The binder covers a patch of helices and loops on the Co-chaperone DjlA N-terminal domain-containing protein from Crocinitomicaceae. This surface is largely hydrophobic, with some exposed backbone and a few basic side chains. The binder, an 88-residue miniprotein, meets it mainly through helices 2 and 3.

Target sequence: MGTIAQIFESGERSAHKGLFNNLVMLARVDGEVAASEQNLLKRIAKRLALTDEQVKEIMDHPDSYPMVPPVSKEERFDRFIQFVEMVCIDGVIDPAEEKLTHKYGLALGFTEDVHEIEVKVIDLLKAGKSRSEILEEMM

Starting binder: MDHLERAEKLEKELDSRKLSRKELYKIIYALYQIADDIEEENGGLREEIDEVRRELFEIVINPGDNGSIESRLKKIIEKVKKAAKINQ

The predicted pose of the binder on its target:
Amino acid sequence: MGTIAQIFESGERSAHKGLFNNLVMLARVDGEVAASEQNLLKRIAKRLALTDEQVKEIMDHPDSYPMVPPVSKEERFDRFIQFVEMVCIDGVIDPAEEKLTHKYGLALGFTEDVHEIEVKVIDLLKAGKSRSEILEEMM
Amino acid sequence: MDHLERAEKLEKELDSRKLSRKELYKIIYALYQIADDIEEENGGLREEIDEVRRELFEIVINPGDNGSIESRLKKIIEKVKKAAKINQ
């Protein structure tokens, strides 16, 4: 039950639900979701301003939300930078959370370069660069 | 290298034997690169290439078994070959 809320929901929140849905599906791709991945998903949901009800709905029915793939090369880099910003705490991504980070990078087409891209994004964040500045350097 | 030749090489690799999940993902990555290169050379193919990249993303987030991945990759490769021919 969220039909009326969905009608008045902003486009940004709908995109956040799609992003979160994609991450839930990625976390489950190998079967069970590790406790560290579950905790990371909860942290991401909070930063995306998703309610507990929305999170539960997506977790129970991940195929019920539209998939919004970042198709262009620029969009894929932008989404990865956004992800790293959300998961990086004090310039560090917890090693237990690297699994989902790697899966997301693979989904975005960064395969063997995922770790190099991750490290570069983290270094630039630590240097105080904005998301747009980081994107320009990655392109 | 000719993008059609690149796509045909991946098709041959896909058909040569049963590939592991890791090998299938390498084909996905290579197709992303071909798709990006084609669009960079010919922006008029954006819609065709967007469909290719959308389908690649969907495989990674909802792969199913290797047979399902193989079947979907064969379809995607045909789209890439068509785009590569138009790009020539």
């Amino acid at each position: 039950m969220g039909t009326i809320a969905q009608i008045f929901e902003s486009g940004e929140r709908s995109a956040h639900k799609g992003l979160f849905n994609n991450l839930v599906m990625l976390a489950r791709v190998d079967g069970e979701v590790a406790a560290s991945e579950q905790n990371l998903l909860k942290r991401i949901a909070k930063r995306l301003a998703l309610t507990d009800e929305q999170v539960k709905e997506i977790m129970d029915h991940p195929d019920s939300y539209p998939m919004v793939p970042p198709v262009s090369k620029e969009e894929r880099f932008d989404r990865f930078i956004q992800f790293v910003e959300m998961v990086c705490i004090d310039g560090v991504i917890d090693p237990a959370e690297e699994k989902l980070t790697h899966k997301y990078g693979l989904a975005l087409g960064f395969t063997e370069d995922v770790h190099e891209i991750e490290v570069k994004v983290i270094d630039l964040l630590k240097a105080g660069k904005s998301r747009s500045e980081i994107l320009e350097e990655m392109m | 290298m000719d993008h059609l030749e690149r796509a045909e090489k991946l098709e041959k690799e896909l058909d040569s034997r049963k590939l592991s999940r890791k090998e299938l993902y390498k084909i996905i990555y290579a197709l992303y690169q071909i798709a990006d290169d084609i669009e960079e050379e010919n922006g008029g193919l954006r819609e065709e290439i967007d469909e290719v990249r959308r389908e690649l993303f969907e495989i990674v987030i909802n792969p199913g078994d290797n047979g399902s991945i193989e079947s979907r990759l064969k379809k995607i490769i045909e789209k890439v070959k068509k785009a590569a021919k138009i790009n020539q």

All structures and mutation outcomes here are computed predictions, not measurements. Each design mutates the template, the best binder so far, which stays the same unless a design outranks it.

## Design 1

What happens when the starting binder receives Y29->F, Y32->F and F57->A?

Result: Predicted binding is far weaker, and no reliable pose emerges. Binder F57 originally touches target N22, P69, P70, A107 and L108, so alanine may leave a cavity. Phenylalanine at 32 also lacks tyrosine's hydroxyl for bonding to the target backbone.

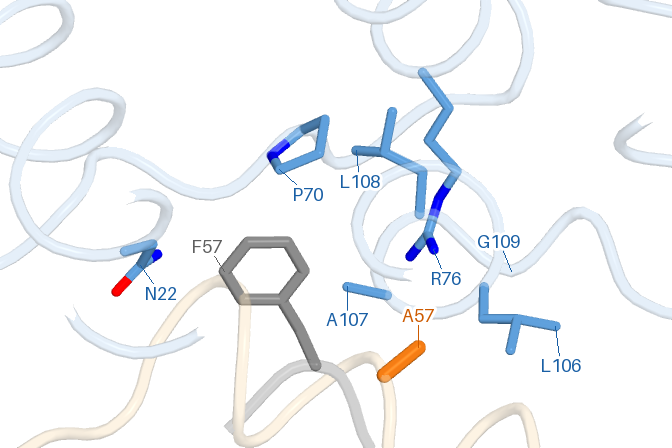
F57->A, with the old side chain gray and the new one orange, among target residues in blue, including N22, P70 and A107. These views use one predicted model apiece and draw its polar contacts as dashes; the description keeps to bonds found in a majority of the models.

## Design 2

How do V60->W and I61->M fare in helix 3?

Result: The design ranks far lower and cannot be placed with confidence. Binder V60 lies against target A107, and binder I61 against target M25, L26 and M67. Tryptophan may be too bulky here.

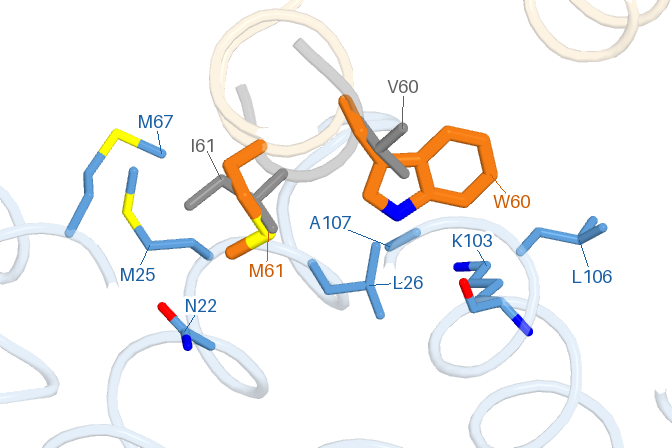
V60->W and I61->M near target M25, L26, M67 and A107.

## Design 3

What follows from R53->V with E58->R?

Result: Computed binding goes down sharply, leaving the pose uncertain. Binder R53 hydrogen-bonds to the backbone of target V71, which a valine side chain cannot do. The charge reversal beside target M67 may also contribute.

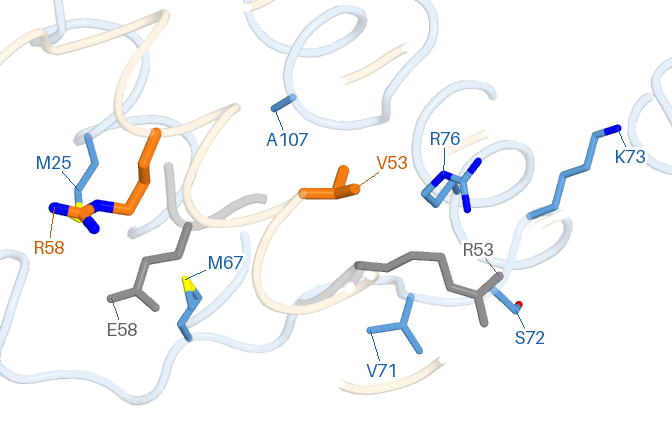
R53->V and E58->R, overlaid on the template's pose, near target M67, V71 and R76.

## Design 4

What do I59->T and I61->V do?

Result: The modelled interface improves, and this becomes the template. Binder V61 touches target M25, L26 and M67 just as isoleucine does, while position 59 has no consistent contact either way. The smaller valine may fit more comfortably, but the contacts do not explain the gain.

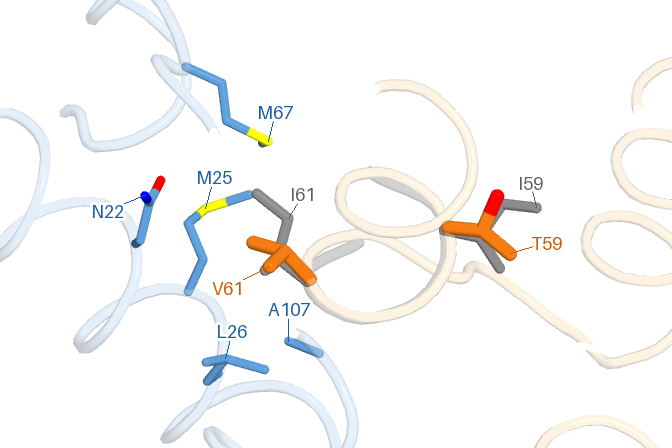
I59->T and I61->V, shown with target M25, L26 and M67.

## Design 5

How does the template respond to R54->M, F57->Y and V61->L?

Result: The modelled interaction gets much weaker. Binder Y57 hydrogen-bonds to target N22 but loses target M67 and L108, suggesting that its hydroxyl disturbs the ring's hydrophobic fit. Binder L61 trades target M25 for N22, while binder M54 stays on target P69.

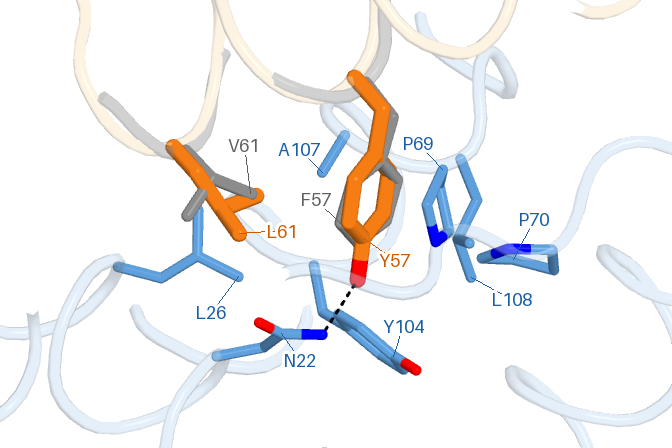
F57->Y and V61->L among target N22, L26, P69 and A107.

## Design 6

Where do D50->Q and E70->A leave the binder?

Result: It ranks lower. Binder Q50 still touches target V71, and position 70 has no regular partner. Elsewhere some packing is gained, but binder Y29 loses a hydrogen bond to target D113 and binder D36 leaves target K73. Less negative charge may suit this basic patch less well.

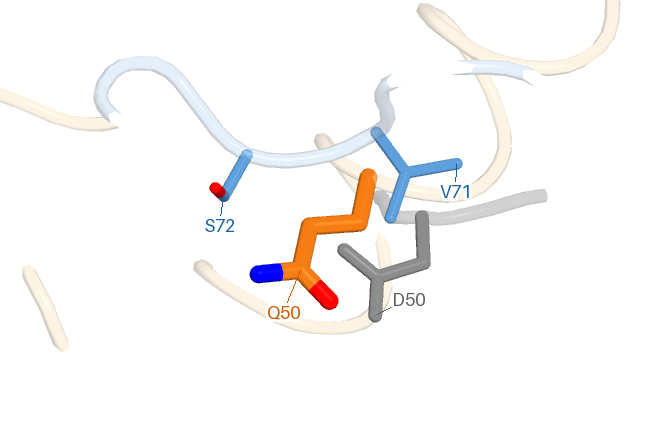
D50->Q beside target V71 and S72.

## Design 7

What comes of Y29->K, Y32->F and Q33->R in helix 2?

Result: Computed binding goes up, and all three mutations join the template. Binder Q33 only grazes target G109, whereas the longer R33 lies against target T111 and hydrogen-bonds to its backbone. Binder K29 shifts to target L106, and binder F32 keeps target L108 and G109. The new contacts plausibly outweigh both tyrosines' lost hydrogen bonds, though no mutation is tested alone.

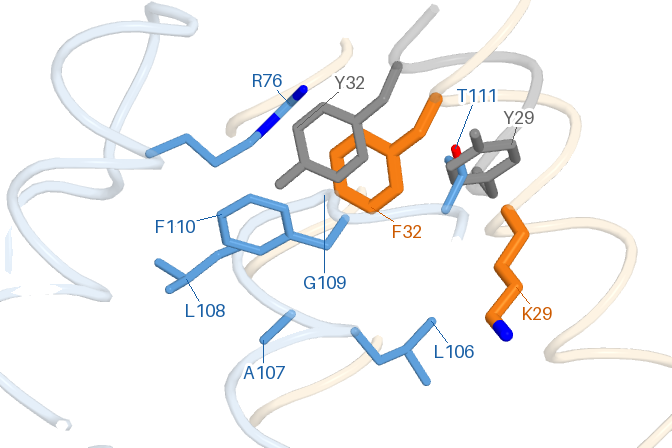
Y29->K and Y32->F near target L106, L108, G109 and T111.

## Design 8

What is the effect of K29->Q, R53->N and E58->M?

Result: Predicted binding is weaker. Binder Q29 keeps target L106, binder N53 still bonds to target V71, and binder M58 rests on target M67 and P69. However, binder R33 loses its bond to target T111, which may cost more than the added packing gives.

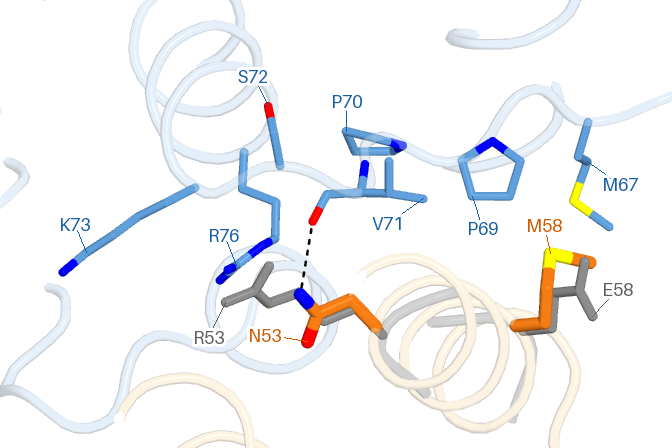
R53->N and E58->M near target M67, P69 and V71.

## Design 9

How does F57->Y work alongside V61->D?

Result: The modelled interface deteriorates greatly, with no dependable pose. Binder V61 sits against target N22, M25 and L26, a mostly nonpolar spot where burying aspartate is probably costly. Tyrosine may add to the penalty.

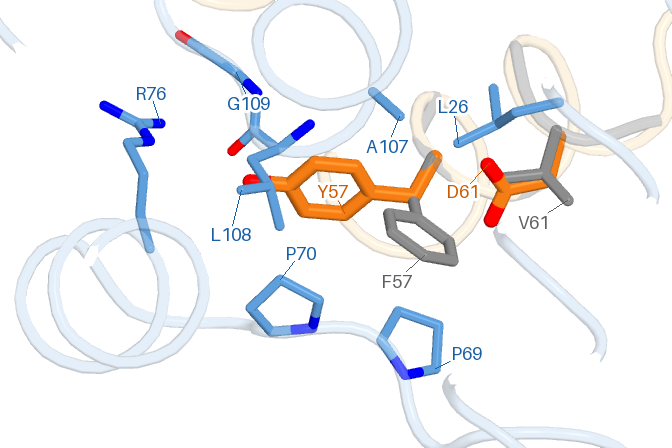
F57->Y and V61->D, overlaid on the template's pose, near target L26, P69 and A107.

## Design 10

What if K29->Q and E58->M come with D36->E?

Result: Computed binding goes down. Binder D36 forms a salt bridge with target R76 and touches target K73; glutamate keeps neither, so length seems to matter as well as charge. Binder Q29 stays on target L106, and binder M58 reaches target M67.

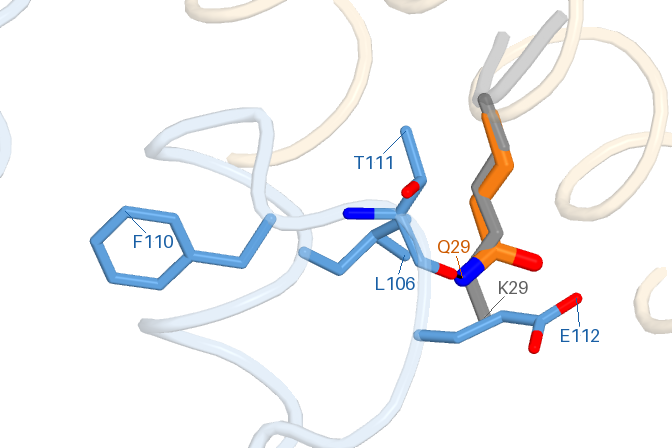
K29->Q near target L106, F110 and T111.

## Design 11

How do R33->F and F57->I compare with the template?

Result: They rank far lower, and the binder's placement is uncertain. Phenylalanine cannot reproduce arginine's hydrogen bond to target T111, and isoleucine probably covers target P69 and P70 less well than a flat ring.

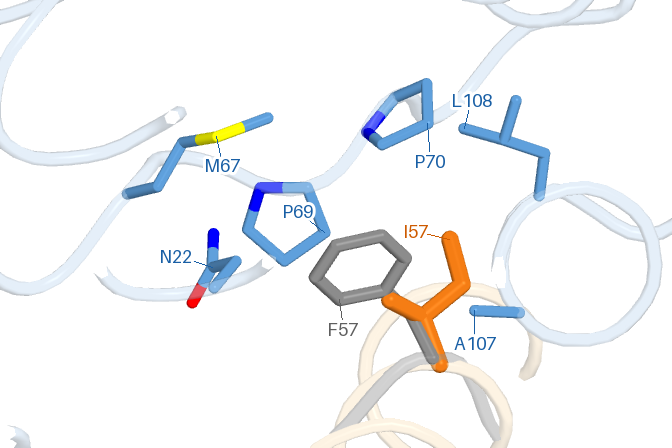
F57->I, overlaid on the template's pose, among target P69, P70 and L108.

## Design 12

What do F57->H and N62->F bring?

Result: Predicted binding is much weaker. Binder H57 hydrogen-bonds to target N22 and the A107 backbone but loses target P70 and L108. Binder F62, in a loop, adds target D63 and M67. These gains apparently cannot replace phenylalanine's packing at 57.

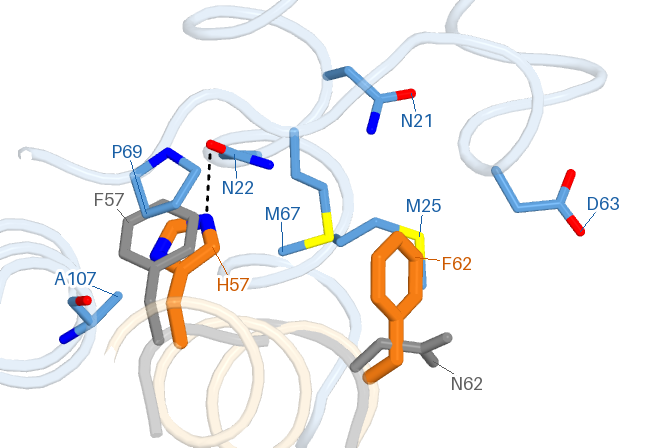
F57->H and N62->F near target N22, M25, M67 and A107.

## Design 13

What happens with two aromatic residues, R53->W and R54->F?

Result: Computed binding drops steeply, and no trustworthy pose remains. The template's arginines meet target V71 and P69, and rigid rings may follow that loop less easily than flexible chains.

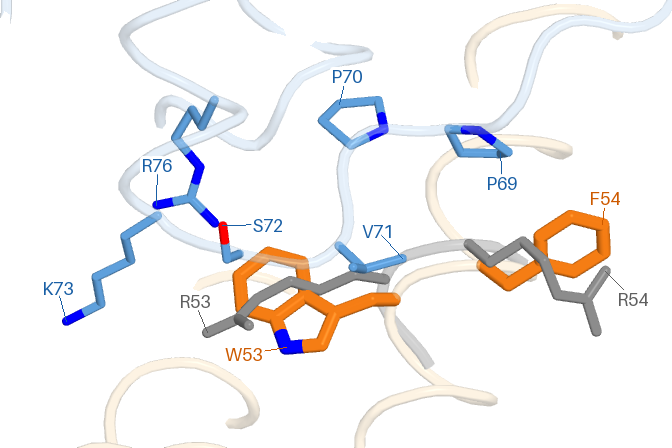
R53->W and R54->F, overlaid on the template's pose, beside target P69, V71 and R76.

## Design 14

How does the pair R53->M and F57->W fare?

Result: The modelled interaction gets far weaker. Binder W57 keeps all of phenylalanine's partners and adds target M67, but the hydrogen bonds from binder positions 53 and 33 to the target backbone both vanish. Methionine lacks a side-chain donor, and the larger ring may shift the binder.

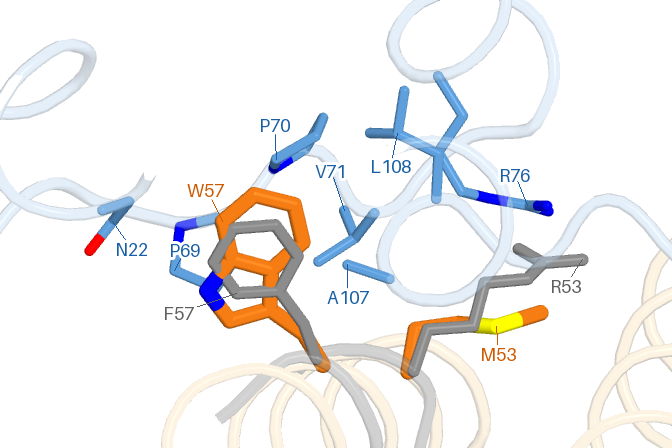
R53->M and F57->W among target P69, P70, V71 and R76.

## Design 15

Where do F32->Y, D50->E and N62->Q rank?

Result: Lower than the template. Binder Y32 regains its bond to the backbone of target A107, binder E50 keeps target V71, and binder Q62 adds target M67. These contacts offer no clear reason for the decline.

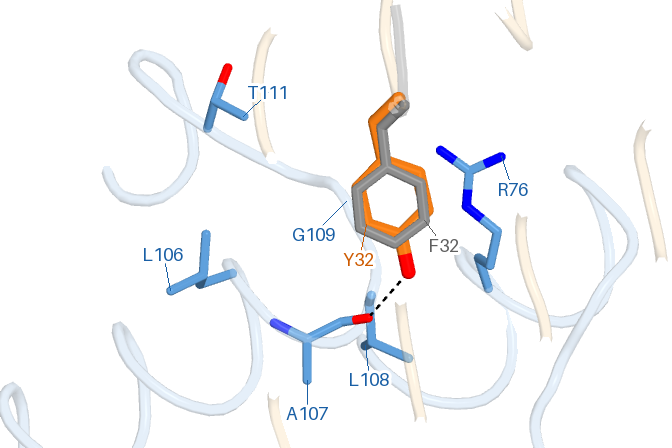
F32->Y beside target A107, L108 and G109.

## Design 16

What if F32->Y comes with I49->A and E58->Y?

Result: The modelled interface deteriorates sharply. Binder Y32 bonds to target A107 and binder Y58 covers target M67 and P69, but binder R33 loses its bond to target T111. Position 49 has no lasting target contact, so alanine may act by loosening the binder's own fold.

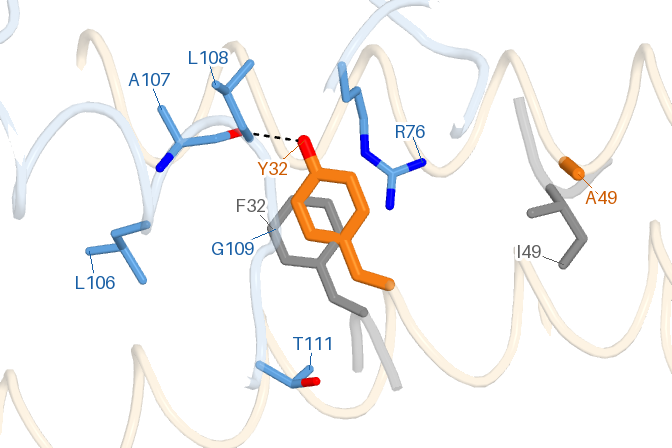
F32->Y and I49->A, shown with target R76, A107 and T111.

## Design 17

What follows from K29->L, F32->M and V60->M?

Result: Predicted binding is far weaker, with the pose unresolved. The three template residues together cover target L106 through G109. Methionine may crowd that stretch at binder position 60, or cover it less well than a ring at 32.

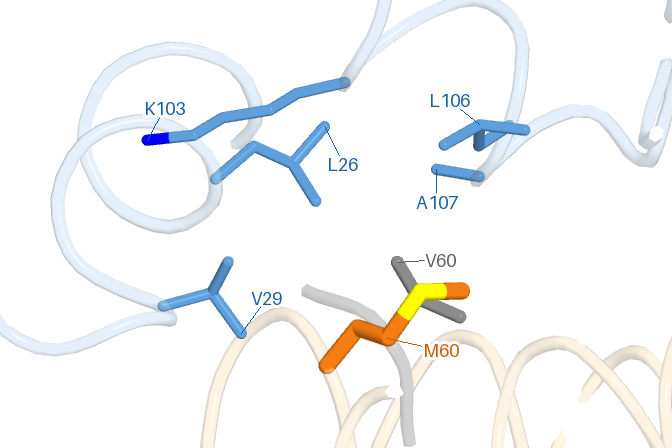
V60->M near target K103, L106 and A107.

## Design 18

What does D50->V do together with the charge reversal R53->E?

Result: Computed binding goes down greatly. Binder R53 sits near the like-charged target R76, and glutamate turns this into a salt bridge, yet the bond to the backbone of target V71 disappears. That bond may matter more, although binder V50, still touching target V71, could share the blame.

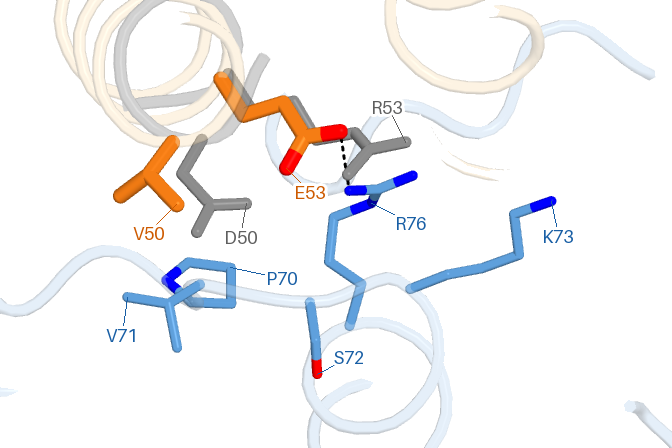
D50->V and R53->E near target V71, K73 and R76.

## Design 19

How do R33->L, D50->P and F57->R affect the template?

Result: The modelled interaction gets much weaker, and no convincing pose appears. Leucine cannot keep arginine's bond to target T111, proline may distort helix 3, and arginine at 57 brings charge to a largely hydrophobic site.

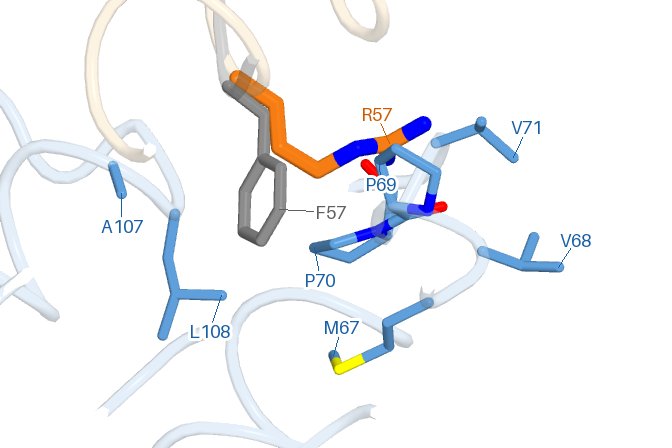
F57->R, overlaid on the template's pose, among target P69, P70 and L108.

## What the target wants

The best binder is design 7, which ranks far above the start and carries Y29->K, Y32->F, Q33->R, I59->T and I61->V.

Its sequence: MDHLERAEKLEKELDSRKLSRKELYKIIKALFRIADDIEEENGGLREEIDEVRRELFETVVNPGDNGSIESRLKKIIEKVKKAAKINQ

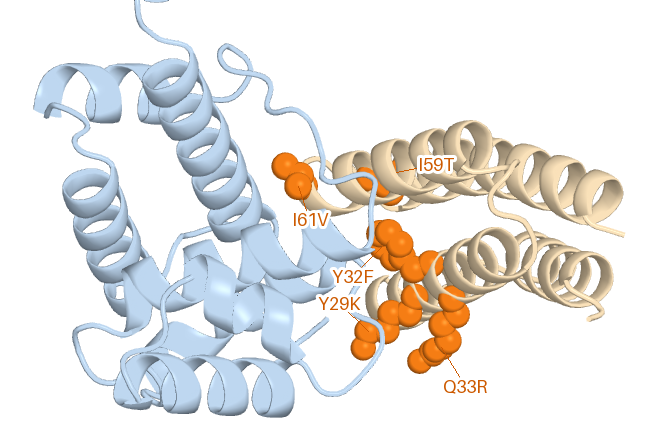
The final complex, with the target pale blue, the binder pale orange and side chains that differ from the start as orange spheres.

Because mutations always come in groups, preferences at single positions are inferences. On binder helix 3, the predictions favor phenylalanine at 57, against target N22, P69, P70, A107 and L108; every design replacing it ranks far lower. They favor small hydrophobic residues nearby: valine at 60 for target L106 and A107, and at 61 for target N22, M25 and L26. On helix 2, binder F32 covers target L108 and G109, while binder K29 meets target L106.

Around this core, the predictions favor three polar anchors: binder R33 to the backbone of target T111, binder R53 to the backbone of target V71, and binder D36 to target R76. They disfavor extra bulk at binder position 60, charge at 57 or 61, and trading those anchors for more packing or another salt bridge.